User: The target is a copper iron binding protein from Helicobacter.

Target sequence: MKETLKVNGMNCAHCENKIKTFVNELKGVKNTEVSLSTKEVSVEFESPATLEQIKEAILDSGFEVC

Starting antibody Fv, with heavy (HC) and light (LC) chains each numbered sequentially: VH: QVQLQQPGAELVKPGASVKVSCKASGYTSKRYFFYWVKQRPGQGLEWIGRINDYLGIINYNQKFKGKATLTVDKSSSTAYMQLSSLTSEDSAVYYCAIYWNYGDQEEDYWGQGTSVTVSS VL: DIVMTQSQKFMSTSVGDRVSVTCKASQNYLYFVAWYQQKPGQSPKALIYSDSIRFSGVPDRFTGSGSGTDFTLTISNVQSEDLAEYFCQQQLPRNTTFGAGTKLELK

Co-folded model of the target and the binder:
Amino acid sequence: MKETLKVNGMNCAHCENKIKTFVNELKGVKNTEVSLSTKEVSVEFESPATLEQIKEAILDSGFEVC
Amino acid sequence: QVQLQQPGAELVKPGASVKVSCKASGYTSKRYFFYWVKQRPGQGLEWIGRINDYLGIINYNQKFKGKATLTVDKSSSTAYMQLSSLTSEDSAVYYCAIYWNYGDQEEDYWGQGTSVTVSS
Amino acid sequence: DIVMTQSQKFMSTSVGDRVSVTCKASQNYLYFVAWYQQKPGQSPKALIYSDSIRFSGVPDRFTGSGSGTDFTLTISNVQSEDLAEYFCQQQLPRNTTFGAGTKLELK
């Protein structure tokens, strides 16, 4: 499964690493890509990871999902 | 500036419950998480859990599931931690704290702690 | 759970010295570690987040560093007010854990 989320608050390069770290810790996440220019986070994932968990991890990284 | 007020001490009997309050002032963001930490005398810090009721997020350390219950009263900006089925092992100082981040900014503020004493 | 090990319970130092408090994570995936200072009778105070970033108002003599599983809080030019207990913390928000602490004492 692949989802792309619009994300506000991304304002620096190290923020990308924080998002990737927290999202990739979720069991079932396969790949996380971040675009600071388009303000998007794309996640490839399977069970047990859920979209709700991914949104929470992005929030914990210091960002807001639109 | 966020400030956190906790009661100084609670004296409780074994088997009872206690509800520790943590009143925040200056708390204005949907992103603030209250979290709670246990510290027994002369010992380290144990994370209990966190809550942001506005966002519907609650997480517990597995050790404290069934022992601690976290709630927030948004109207008074007060977080609560209830400890159930108290034993002497629950005697400790309990800190509340607030954590916030946005982008590359982070803030972390602690209450002064509540000394919970469980005695017969 | 990720265990954060601070192998030194106590460390002795002198004013003006450089001291390093170490912390080892049980898994080679921790990217973000925080450090806290606790003086006797006081609540913990956050010093460092995201491995190496100081919180506002923290003197620049406090430096966080580390890679892989090994993390260090270095205090340069130790002052008498730095005599405290220091805790590392891994910052996974849903299940964060602290080290057992290292007490810094004056020789």

Reply: All structures and binding changes here are computed predictions, not measurements.

User: Is the variant with HC N59E and LC Y29R predicted to bind more strongly?

Reply: No, it appears to bind more weakly. LC Y29 rests against target E25, while HC N59 has no stable contact. The variant cannot be placed reliably, so the cause is unclear.

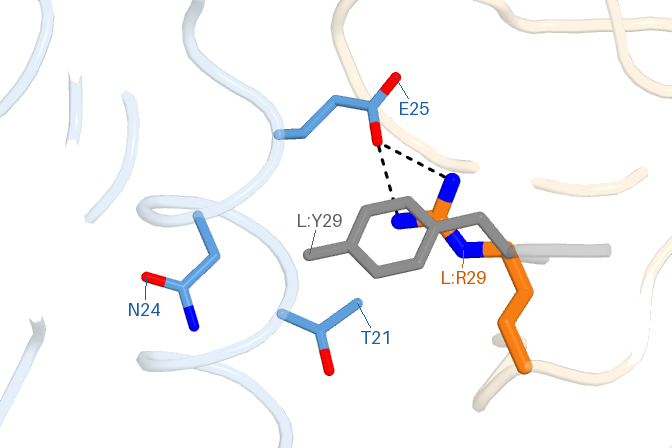
LC Y29R near target T21, N24 and E25, with the old side chain gray, the new one orange and target residues blue. These views use one predicted model apiece and draw its polar contacts as dashes; a bond that most other predictions lack is treated as absent in the text.

User: Is HC R50Y with HC Y99A an upgrade over the starting design?

Reply: No, it's a large predicted downgrade. HC R50 forms a salt bridge with target D60, and HC Y99 grazes target K18. No dependable pose emerges. Losing the charge pair is a plausible cause, though the substitutions are not separated.

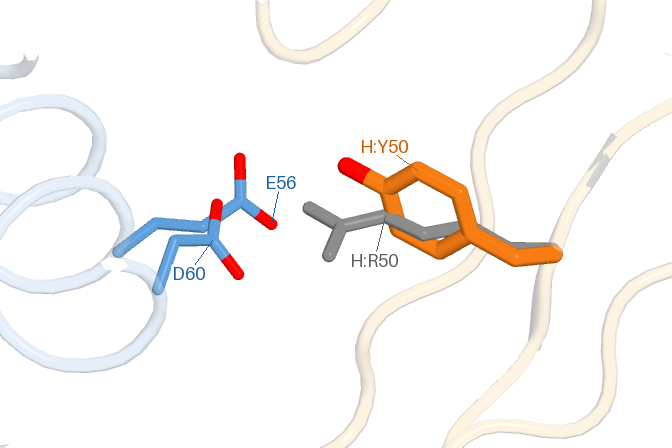
HC R50Y overlaid on the earlier pose, near target E56 and D60.

User: Classify HC N101Q as affinity-enhancing, affinity-reducing or neutral.

Reply: Affinity-reducing, by prediction. HC N101 hydrogen-bonds to the backbone of target D60. Glutamine carries the same amide one carbon farther out, which may overshoot, although the variant's placement is uncertain.

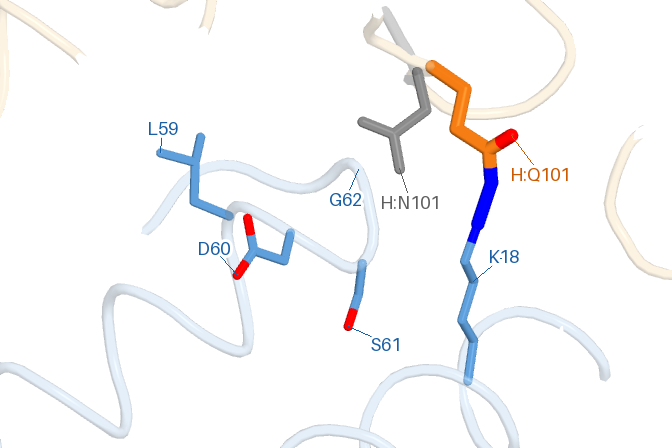
HC N101Q near target K18 and L59 to G62.

User: True or false: HC I57F with HC E106D would cost some binding.

Reply: True, binding is predicted to drop. HC I57 lies against target E56, and HC E106 forms a salt bridge with target K18. A bulkier ring or a shorter acid could be responsible, but there is no trustworthy pose to say which.

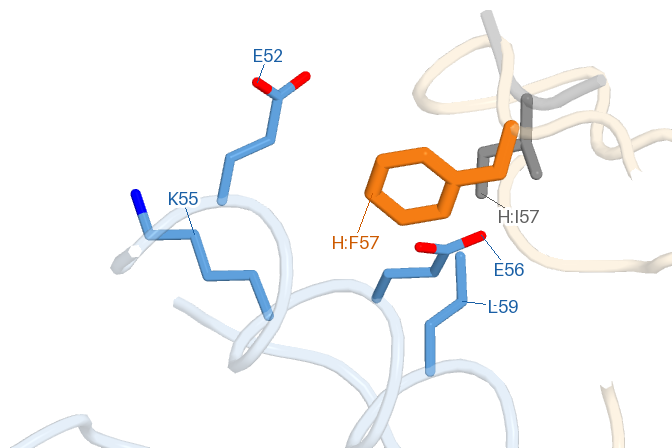
HC I57F near target E52, K55, E56 and L59.

User: Label HC I57A as gain, loss or neutral.

Reply: Neutral, as modelled, so the starting design stays. Alanine only brushes target E56, but HC L55 now packs there and HC Y54 meets target L59. HC R31 loses its hydrogen bond to target L59 and its contact with G62. Neighbors seem able to cover for the isoleucine.

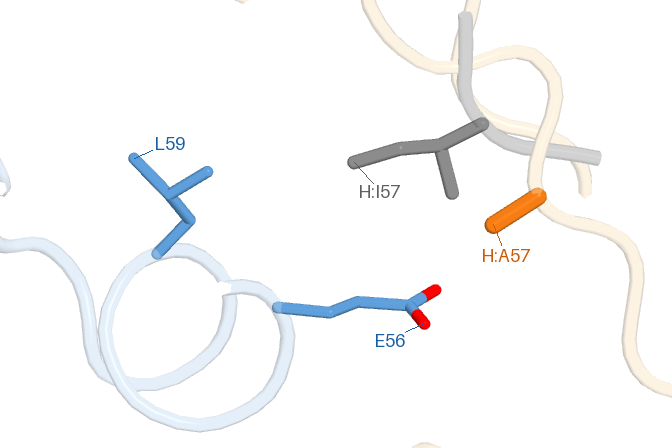
HC I57A near target E56 and L59.

User: Would HC R31G with LC P93H be preferred over the starting design?

Reply: No, the starting design is predicted to bind far better. HC R31 hydrogen-bonds to the backbone of target L59 and F63, which a glycine side chain cannot do. LC P93 sits against target F22 and D60. The variant's position is unresolved, and either substitution could be responsible.

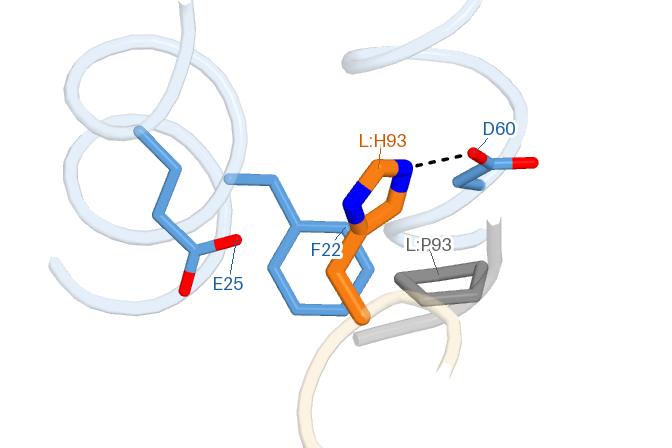
LC P93H near target F22, E25 and D60.

User: Is LC F32W predicted to bind more strongly?

Reply: No, it appears to bind much more weakly. LC F32 fits against K18, T21 and F22 on a target helix. Tryptophan yields no convincing pose, perhaps because its double ring is too large for that space.

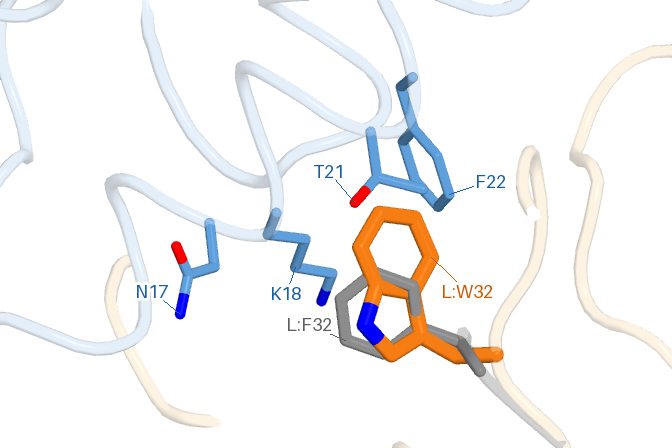
LC F32W overlaid on the earlier pose, near target N17, K18, T21 and F22.

User: Is LC Y29Q with LC I53V an upgrade?

Reply: Yes, it's a large predicted upgrade and becomes the best design so far. The old residues pack on target E25 and graze target H14, respectively, while neither replacement makes a lasting contact. Instead, the pose shifts. HC R31 gains a salt bridge with target E64, and target D60 gains a hydrogen bond from HC N52 and packing from HC L55. HC N101 loses its bond to D60, and LC F32 and L92 leave target F22. The benefit probably comes from this repositioning, but neither substitution can be credited alone.

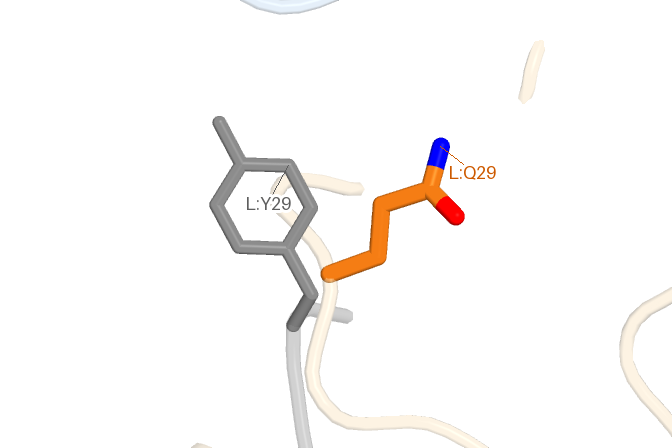
LC Y29Q with the old binder overlaid on the new pose, and no target residue close enough to draw.

User: Classify the effect of adding LC L30P and LC R94T.

Reply: Strongly affinity-reducing, by prediction. In the shifted pose, LC L30 packs on target K20. LC R94 forms a salt bridge with target E25, hydrogen-bonds to the backbone of F22 and lies against L26. Proline merely skims target T21, and threonine skims E25. Backbone hydrogen bonds from HC G103 to target K18 and LC N95 to target E25 also disappear. Losing arginine's reach and charge likely matters, though proline may also distort its loop.

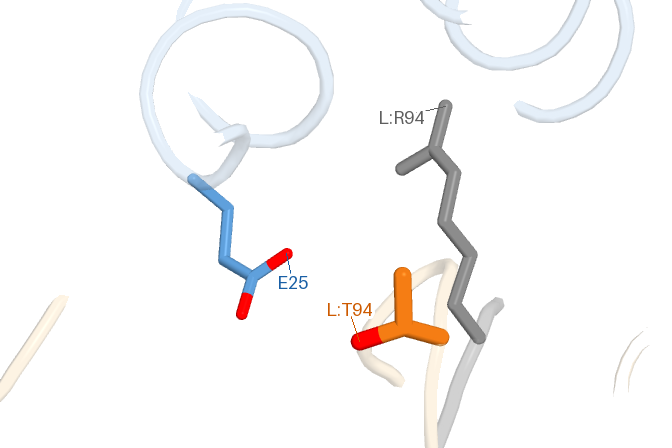
LC R94T near target E25, with the old binder overlaid on the new pose.

User: True or false: LC Y31A with LC L92F would cost some binding.

Reply: True, much of the predicted binding is lost. LC residue 31 gives up a faint contact with target T21, while LC F92 adds target F22 to leucine's contact with E25. Across the interface, HC N52 and L55 release target D60, and HC R31 loses its bond to target F63. HC N101 and LC P93 return to D60, suggesting a partial slide back toward the starting arrangement.

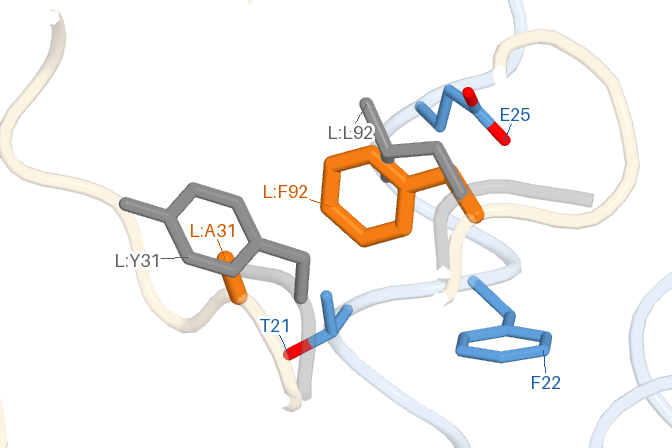
LC L92F and Y31A near target T21, F22 and E25, with the old binder overlaid on the new pose.

User: Label HC R50V with HC E106K as gain, loss or neutral.

Reply: A large predicted loss. The original residues form salt bridges with target D60 and K18, respectively. Valine has no charge, and lysine would put a positive charge beside K18. Either could explain why no clear pose is found.

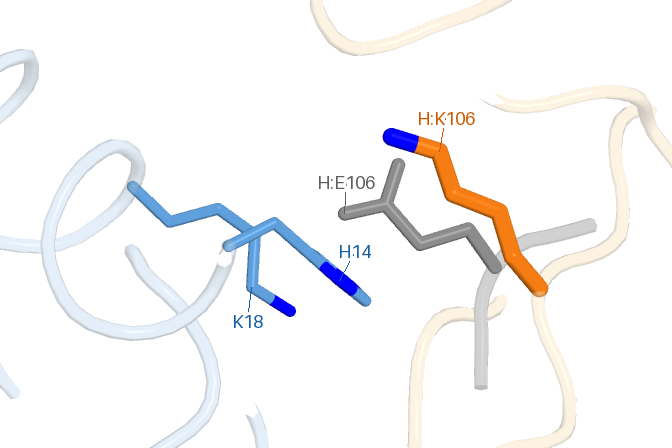
HC E106K overlaid on the earlier pose, near target H14 and K18.

User: Would HC E106D alone be preferred over the best design so far?

Reply: No, the reference is expected to bind far better. Aspartate keeps the charge but is one carbon shorter, and the variant cannot be positioned with confidence. The salt bridge to target K18 seems to need glutamate's reach.

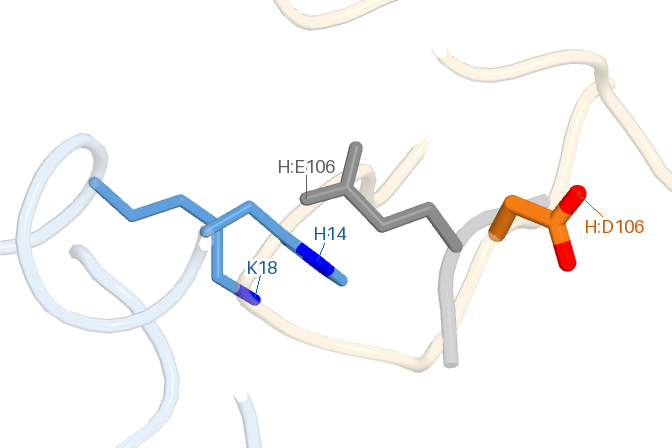
HC E106D overlaid on the earlier pose, near target H14 and K18.

User: Is LC F32L predicted to bind more strongly?

Reply: Yes, it appears to bind more strongly and becomes the best design so far. Leucine keeps the contacts with target K18 and T21 and adds N17, while LC V53 now packs on target H14. Together with the tryptophan result, this suggests that a smaller hydrophobic side chain lets the LC settle against this helix.

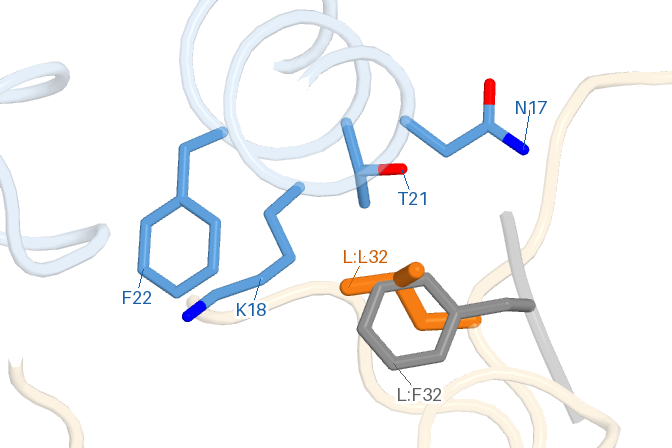
LC F32L near target N17, K18, T21 and F22.

User: Is LC P93Y an upgrade over that design?

Reply: No, it's a large predicted downgrade. Tyrosine keeps proline's packing on target F22 and E25, reaches D60 and adds a backbone hydrogen bond to E25, while HC I57 loses touch with target D60. These contacts do not explain so large a drop. Proline's rigidity may help shape the loop.

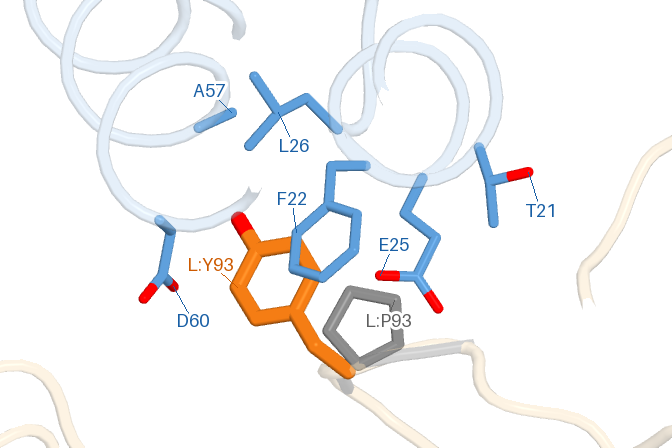
LC P93Y near target T21, F22, E25, L26, A57 and D60.

User: How would you classify LC P93M?

Reply: Affinity-reducing, as computed. Methionine still meets target F22 but loses E25. With both a flexible chain and an aromatic ring faring worse, proline's compact, constrained shape seems to suit this position.

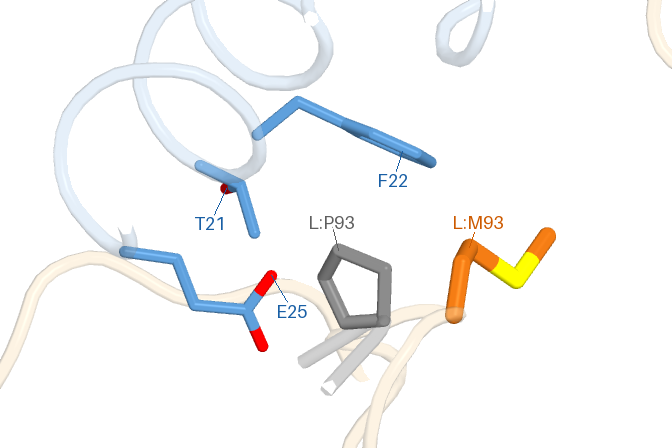
LC P93M near target T21, F22 and E25.

User: True or false: HC Y102S would cost some binding.

Reply: False; predicted binding is about the same, and the substitution is not carried forward. HC Y102 only grazes target G62 and E64, and serine makes no persistent contact. HC R31 loses its hydrogen bond to target L59 with little apparent cost. The ring seems to contribute little.

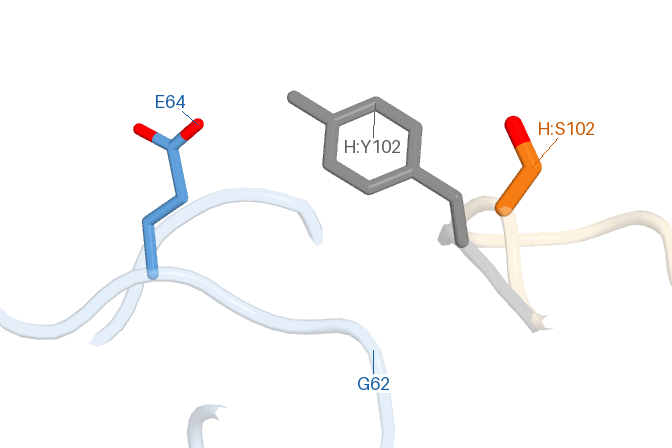
HC Y102S near target G62 and E64.

User: Which design is best overall, and what does this target want from a binder?

Reply: The best carries LC Y29Q, F32L and I53V. It is predicted to bind far better than the start, with moderate confidence in the modelled interface.

Final sequence: VH: QVQLQQPGAELVKPGASVKVSCKASGYTSKRYFFYWVKQRPGQGLEWIGRINDYLGIINYNQKFKGKATLTVDKSSSTAYMQLSSLTSEDSAVYYCAIYWNYGDQEEDYWGQGTSVTVSS VL: DIVMTQSQKFMSTSVGDRVSVTCKASQNQLYLVAWYQQKPGQSPKALIYSDSVRFSGVPDRFTGSGSGTDFTLTISNVQSEDLAEYFCQQQLPRNTTFGAGTKLELK

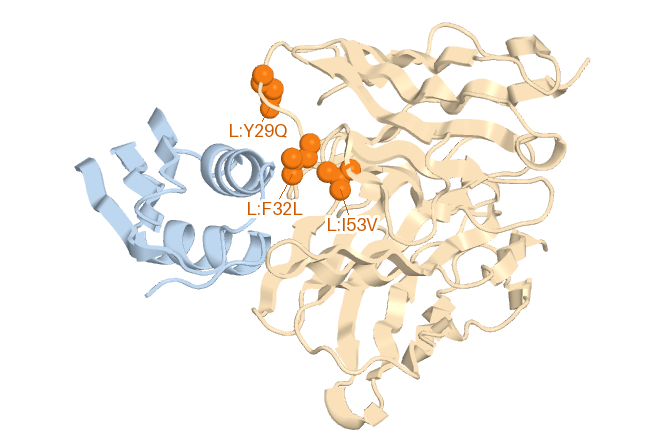
The final complex, with the target pale blue, the binder pale orange and side chains that differ from the start as orange spheres.

The predictions favor long, complementary charged side chains: HC E106 for target K18, and arginines at HC 31, HC 50 and LC 94 for target E64, D60 and E25. The evidence is clearest for E106, since the arginines are only replaced in paired substitutions. They also favor a short amide at HC 101, which ends up hydrogen-bonding to the backbone of target S61, while HC N52 and L55 hold target D60 in the preferred pose.

For packing, they favor leucine at LC 32 against target N17, K18 and T21, and proline at LC 93 against target F22 and E25. LC Q29 and V53 are favored as a pair, and HC 57 and 102 appear to tolerate small residues. The predictions argue against shortening or removing the charged anchors, lengthening HC 101, and adding bulk at LC 32 or 93, even when the larger side chain touches more of the target.